User: The site on the F5/8 type C domain of Discoidin-1 subunit A is mostly loops, rich in asparagine and threonine, with a short stretch of strand and a few hydrophobic side chains. How can a binder grip a surface whose polar groups are already well served by water?

The target sequence is: STQGLVQLLANAQCHLRTSTNYNGVHTQFNSALNYKNNGTNTIDGSEAWCSSIVDTNQYIVAGCEVPRTFMCVALQGRGDADQWVTSYKIRYSLDNVSWFEYRNGAAVTGVTDRNTVVNHFFDTPIRARSIAIHPLTWNGHISLRCEFYTQ

The starting minibinder, 64 residues long, is: MIVYIEELDKGFLKVKNSKGEIYIVKIQSQGKLGIKYKEGDIEYVKFLPYKNNKYKEVLKEFIK

Expert: It has to replace the hydrogen bonds it takes from water and bury what nonpolar surface it can. All structures and outcomes here are computed predictions, not measurements. Each trial makes substitutions in the binder and is compared with the template, the best design so far.

User: Is binding lost with Lys10Phe, Ile35Met, Tyr44Val and Pro49Asn?

Expert: Yes, predicted binding declines sharply, and the template stays. Binder Lys10 originally lies against target Ile43, and binder Tyr44 against target His15 and Arg17, while the other two positions only graze the site. The variant has no reliable pose, so the damage cannot be traced to one substitution.

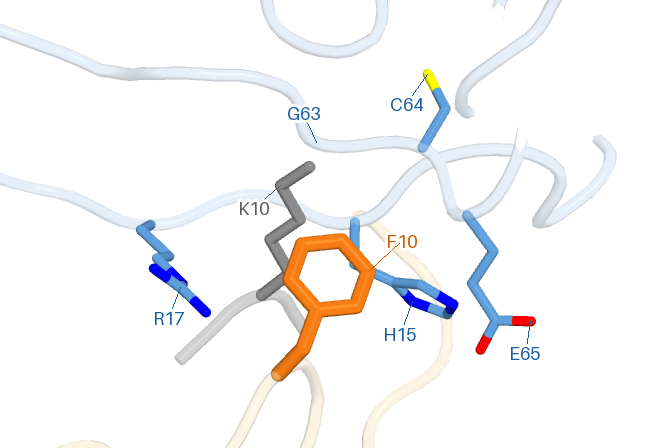
Lys10Phe, with the old binder laid onto the new pose, showing the old side chain in gray, the new in orange and target residues including His15 and Arg17 in blue. Only one of the repeated predictions is pictured each time, with dashes for its possible hydrogen bonds; some don't hold up in repeat predictions, and the text doesn't count them.

User: What verdict would you give Phe12Leu, Lys26Val, Gly40Asp and Tyr44Ala?

Expert: Neutral; modelled binding is flat, and none is kept. Binder position 26 gives up hydrogen bonds to target Asn30, Tyr35 and Asp44, but picks up packing against Asn41 and Ile43. Binder Leu12 leaves target Phe29, Ala44 retains target His15 without Arg17, and Asp40 has no lasting contact. New contacts from binder Asp9 and Lys10 may help offset the losses.

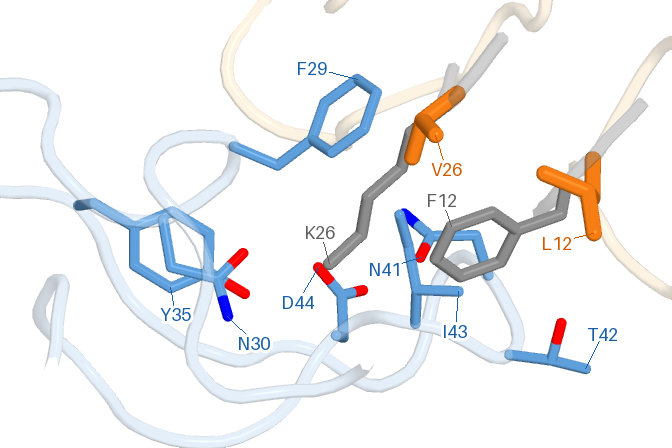
Lys26Val and Phe12Leu with target Phe29, Asn30, Tyr35 and Asn41 through Asp44.

User: Rank Lys10Gly, Ile24Asp, Lys36Tyr and Val45Ala together against the template: which binds more strongly?

Expert: Neither; they look equivalent in the prediction, so the template stands. Binder position 10 loses target Ile43, while binder Tyr36 spreads across target Thr27, Gln28 and Phe29, and position 24 remains marginal. Binder Ala45 preserves valine's packing partners and its backbone hydrogen bond with target Leu16, a bond that needs no particular side chain.

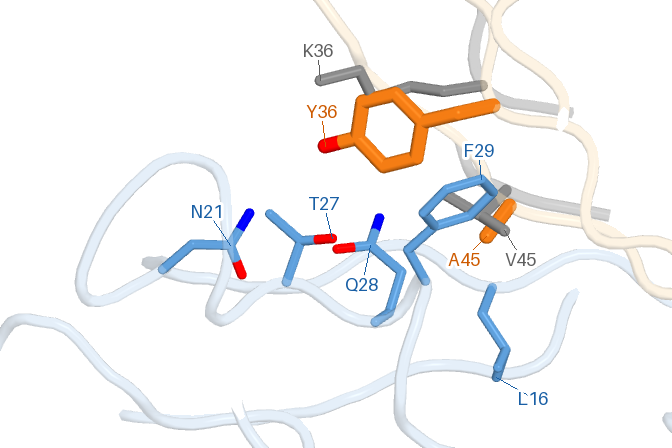
Val45Ala and Lys36Tyr with target Leu16, Thr27, Gln28 and Phe29.

User: In the model, do Lys26Phe and Gly34Ala tighten or loosen the complex?

Expert: Neither; modelled affinity is about the same, and both are set aside. Binder Phe26 rests against target Phe29, Tyr35 and Asp44 without lysine's hydrogen bonds, and the new methyl of binder Ala34 reaches Phe29. Added packing plausibly balances the lost polar contacts.

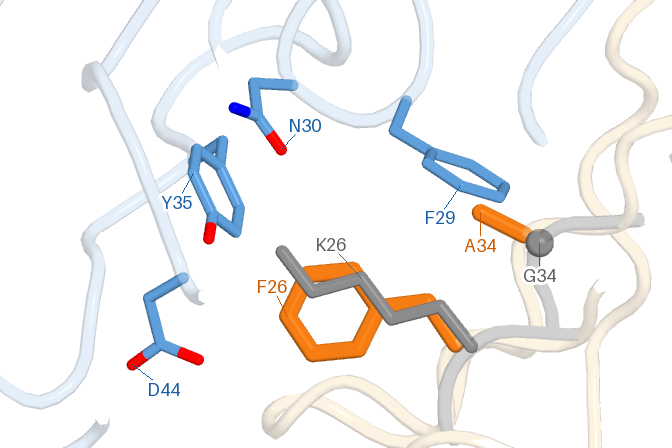
Lys26Phe and Gly34Ala with target Phe29, Asn30, Tyr35 and Asp44.

User: Is binding diminished in the variant with Lys36Tyr and Phe47Tyr?

Expert: Yes, it is predicted to be greatly diminished, and the pair is dropped. In the template, binder Phe47 nestles among target Leu16, Phe29 and Ala32, and binder Lys36 also touches Phe29. The variant cannot be placed confidently. Lys36Tyr is tolerated in the earlier combination, but that does not establish Phe47Tyr as the cause; the two may simply be incompatible here.

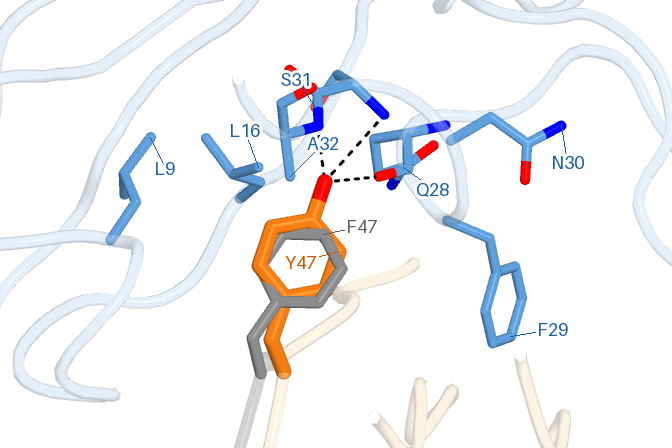
Phe47Tyr with target Leu9, Leu16 and Gln28 through Ala32.

User: Gain, loss or no change from Lys26Ile?

Expert: No real change in predicted binding, so lysine stays. Isoleucine cannot hydrogen-bond through its side chain, but it keeps contact with target Phe29 and adds Asn41 and Ile43. This lone substitution suggests that packing, helped by new contacts from binder Asp9 and Lys10, can stand in for lysine's polar network.

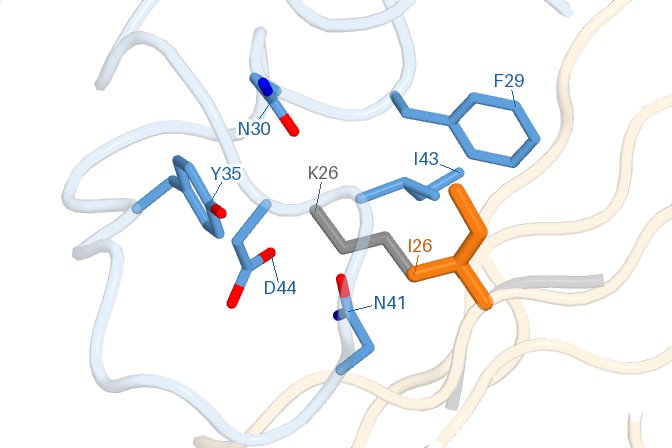
Lys26Ile with target Phe29, Asn30, Tyr35, Asn41, Ile43 and Asp44.

User: Is binding lost with Val45Thr and Phe47Thr?

Expert: Yes, computed binding falls steeply, and neither is kept. The original binder residues together cover target Leu16, Gln28, Phe29 and Ala32. Putting hydroxyls on that largely nonpolar patch while removing a ring could be costly, though there is no trustworthy pose to confirm it.

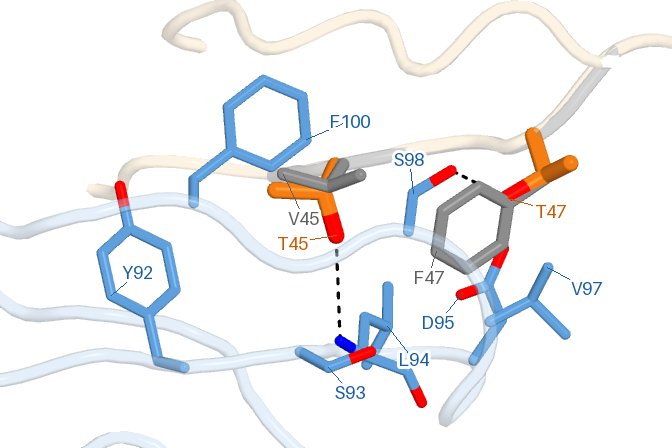
Phe47Thr and Val45Thr, with the old binder laid onto the new pose, beside target Tyr92, Leu94, Val97 and Phe100.

User: What is your verdict on Tyr37Leu?

Expert: Unfavourable; predicted binding goes far down, and tyrosine stays. Binder Tyr37 only brushes target His15, and leucine makes no steady contact. Elsewhere, binder Lys26 and Gln28 lose hydrogen bonds to target Asn30 and Phe29, although other contacts appear. The local change hardly explains so large a drop; tyrosine may help hold the binder's strands in shape.

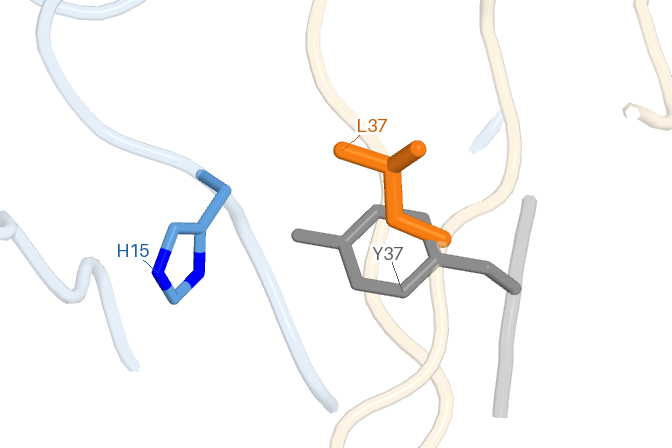
Tyr37Leu with target His15.

User: Which binds more strongly, the template or a variant with Asp9Glu and Phe12Leu?

Expert: The variant appears stronger in the model and becomes the template. Binder Asp9 has no stable contact, whereas the longer Glu9 reaches target Asn41 and hydrogen-bonds to the side chain and backbone of Thr42. Binder position 12 switches from target Phe29 to Ile43, and binder Phe47 gains target Leu9. The substitutions arrive together, so neither earns sole credit.

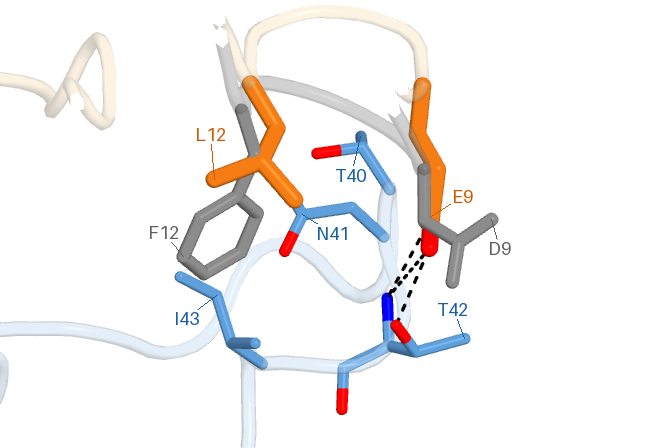
Asp9Glu and Phe12Leu, with the old binder laid onto the new pose, beside target Thr40 through Ile43.

User: Do Gln28Tyr, Lys36Phe, Glu43Ala and Phe47Val tighten or loosen the modelled complex?

Expert: They loosen it greatly in the prediction and are discarded. In the template, binder Gln28 hydrogen-bonds to the backbone of target Phe29, and binder Phe47 spans target Leu9, Leu16, Phe29 and Ala32. Valine may be too small for that space, but several changes and an uncertain pose leave the cause open.

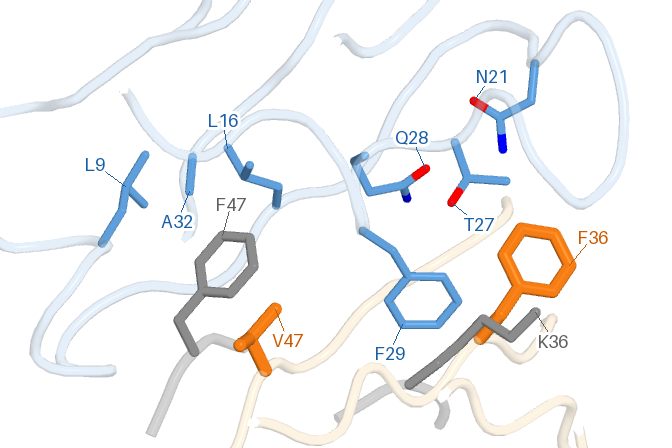
Phe47Val and Lys36Phe with target Leu9, Leu16, Gln28, Phe29 and Ala32.

User: Is binding diminished with Glu9Thr, Lys26Tyr, Glu43Leu and Phe47Pro?

Expert: Yes, expected binding is much diminished, and the template holds. Binder Phe47 shares a backbone hydrogen bond with target Ala12. Proline lacks both the aromatic ring and a backbone NH, and it fits strands poorly. That makes it a suspect, but no dependable pose emerges, and the other substitutions also alter interface residues.

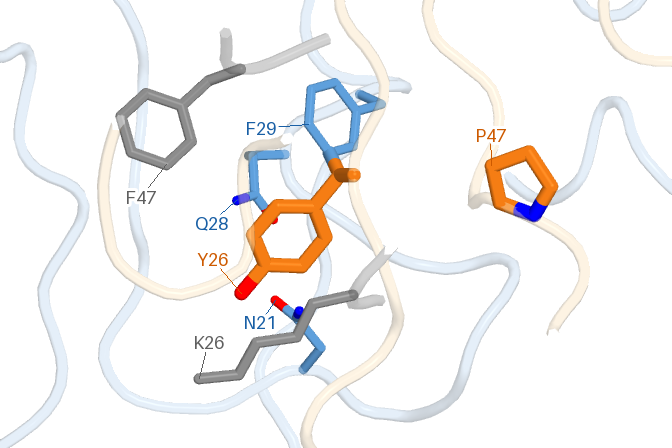
Lys26Tyr and Phe47Pro, with the old binder laid onto the new pose, beside target Asn21, Gln28 and Phe29.

User: Gain, loss or no change from Ile24Tyr, Lys36Leu, Glu43Thr and Lys46Trp?

Expert: A predicted loss, so none carries forward. Binder Lys46 lies along target Ala12, Cys14 and His15 and hydrogen-bonds to the Ala12 backbone; tryptophan retains only His15. Binder Tyr24 largely withdraws from target Phe29, while Leu36 and Thr43 preserve their predecessors' contacts. Hydrogen bonds to target Thr42 and His15 also disappear elsewhere, so the cost may be shared.

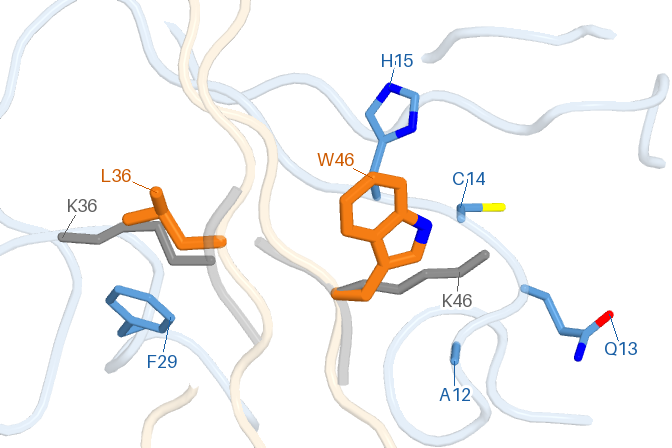
Lys46Trp and Lys36Leu with target Ala12 through His15 and Phe29.

User: Is binding lost with Gly34Ser?

Expert: No, it is preserved in the prediction, though glycine stays in the template. Serine sits against target Phe29, which glycine scarcely reaches, but binder Gln28 and Phe47 lose their contacts with that same residue. The exchange seems to come out even.

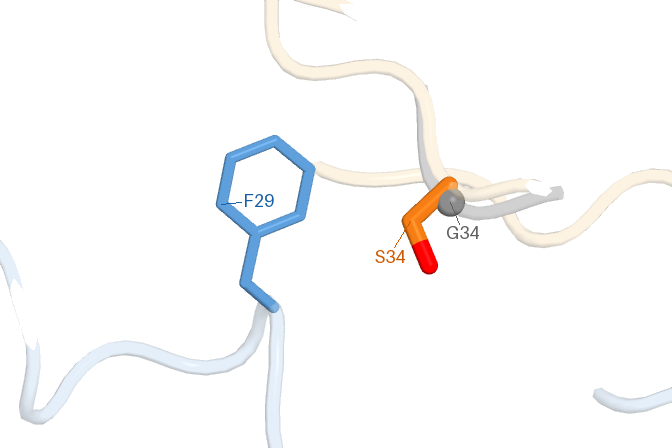
Gly34Ser with target Phe29.

User: What verdict would you give Lys10Tyr, Gly11Thr, Phe47Trp and Pro49Thr?

Expert: Unfavourable; computed binding drops a long way, and all are discarded. In the template, binder Lys10 bonds through its backbone to target Asn41, Gly11 and Pro49 are peripheral, and Phe47 occupies the hydrophobic patch. Tryptophan might overfill that space, but with no credible pose the contacts cannot settle it.

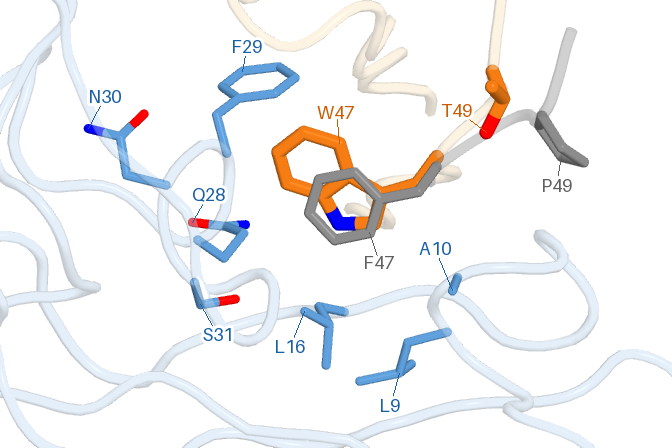
Phe47Trp and Pro49Thr with target Leu9, Ala10, Leu16 and Gln28 through Ser31.

User: How does Lys32Leu rank against the template?

Expert: The variant is predicted to bind more strongly and becomes the template. Binder Lys32 only skims target Ala10 and Ala32, whereas leucine settles against Ala10. A branched hydrocarbon probably suits that methyl group better than a flexible, charged side chain that prefers water.

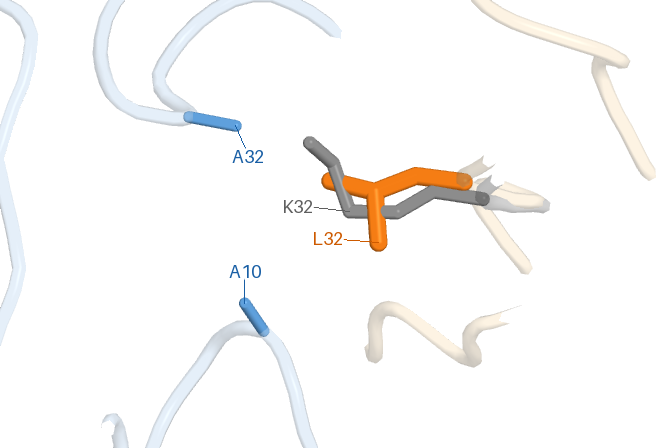
Lys32Leu with target Ala10 and Ala32.

User: Does Pro49Met tighten or loosen the complex?

Expert: It loosens the modelled complex severely, so proline stays. Binder Pro49 makes only glancing contact with target Ala10 and Asn11, and the variant has no reliable placement. Contacts alone do not explain this; proline's rigid ring may set the course of the strand that carries binder Phe47.

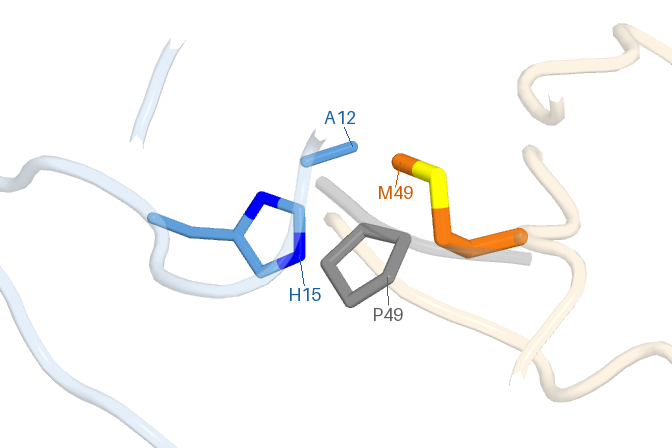
Pro49Met, with the old binder laid onto the new pose, beside target Ala12 and His15.

User: Is binding diminished with Ser29Lys, Gly34Ala, Ile35Val and Lys36Met?

Expert: No, predicted binding is enhanced, and all four enter the template. Binder Ser29 hydrogen-bonds to the backbone of target Lys36, whereas its lysine replacement packs against and hydrogen-bonds with target Asn38. Binder Ala34 closes onto target Phe29, binder Met36 maintains contact with that ring without a charge, and binder Val35 remains marginal. Either the loop contact or the more nonpolar surroundings of Phe29 could contribute, though Gly34Ala brings no gain when paired with Lys26Phe.

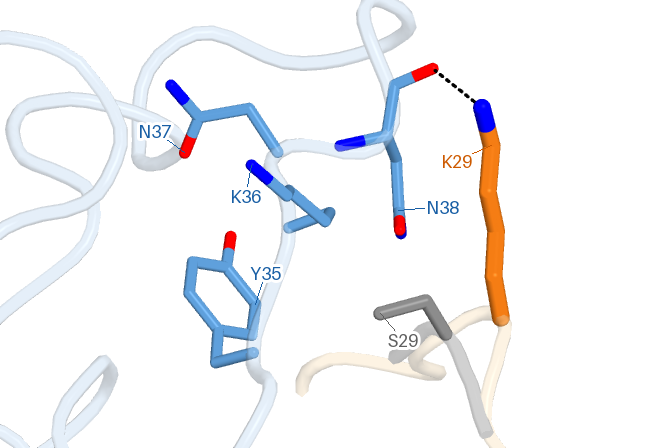
Ser29Lys with target Tyr35, Lys36, Asn37 and Asn38.

User: Gain, loss or no change from Glu9Ser?

Expert: No appreciable change is predicted, and glutamate stays. Serine loses the contacts with target Asn41 and Thr42, and binder Lys26 loses its salt bridge to target Asp44, while binder Lys29 gains packing against target Lys36. Glutamate's hydrogen bonds therefore seem dispensable in this template, perhaps because water serves those groups nearly as well.

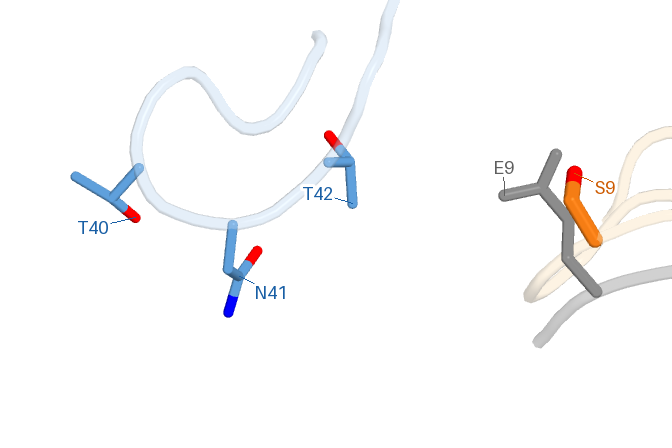
Glu9Ser with target Thr40, Asn41 and Thr42.

User: Is binding lost with Phe47Tyr alone?

Expert: No, modelled binding is preserved, and the template keeps phenylalanine. Tyrosine retains target Leu9, Ala32 and the backbone bond with Ala12, trades Phe29 for Leu16, and adds hydrogen bonds to target Gln28, Ser31 and Ala32. These may just repay the cost of burying its hydroxyl. The earlier drop alongside Lys36Tyr thus seems to depend on that pairing or on the older template.

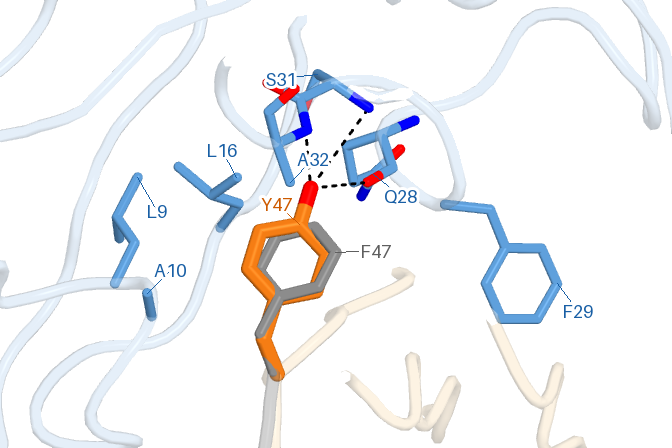
Phe47Tyr with target Leu9, Leu16, Gln28, Phe29, Ser31 and Ala32.

User: Which design is best overall?

Expert: The one carrying Asp9Glu, Phe12Leu, Ser29Lys, Lys32Leu, Gly34Ala, Ile35Val and Lys36Met. It is predicted to bind far better than the start, with a confidently modelled interface.

Its sequence is: MIVYIEELEKGLLKVKNSKGEIYIVKIQKQGLLAVMYKEGDIEYVKFLPYKNNKYKEVLKEFIK

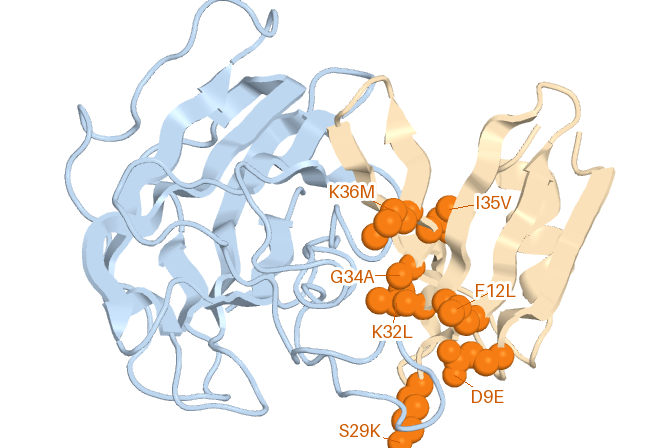
The whole final complex, with the target pale blue, the binder pale orange and side chains that differ from the start as orange spheres.

User: What does this target want from a binder?

Expert: The predictions favour a binder strand, positions 42 to 47, whose backbone hydrogen-bonds to target Ala12, Leu16 and Gln28. At binder position 47 they favour phenylalanine, or tyrosine in the final setting, against target Leu9 and Ala32. Target Phe29 is best surrounded by nonpolar side chains, here binder Ile24, Ala34, Met36 and Val45, and target Ala10 suits leucine at binder position 32.

Along the target's polar loops, the favoured design sets binder Lys29 against target Asn38 and binder Leu12 against target Ile43, though neither is tested alone. Binder position 26 accepts lysine or a hydrophobic residue, and position 9 glutamate or serine, so extra hydrogen bonds need not raise predicted affinity.

The predictions argue against replacing binder Tyr37 or Pro49, despite their modest contacts. They also disfavour every combination tried with threonine, valine, proline or tryptophan at binder position 47, and warn against assuming that substitutions tolerated in separate settings will be tolerated together.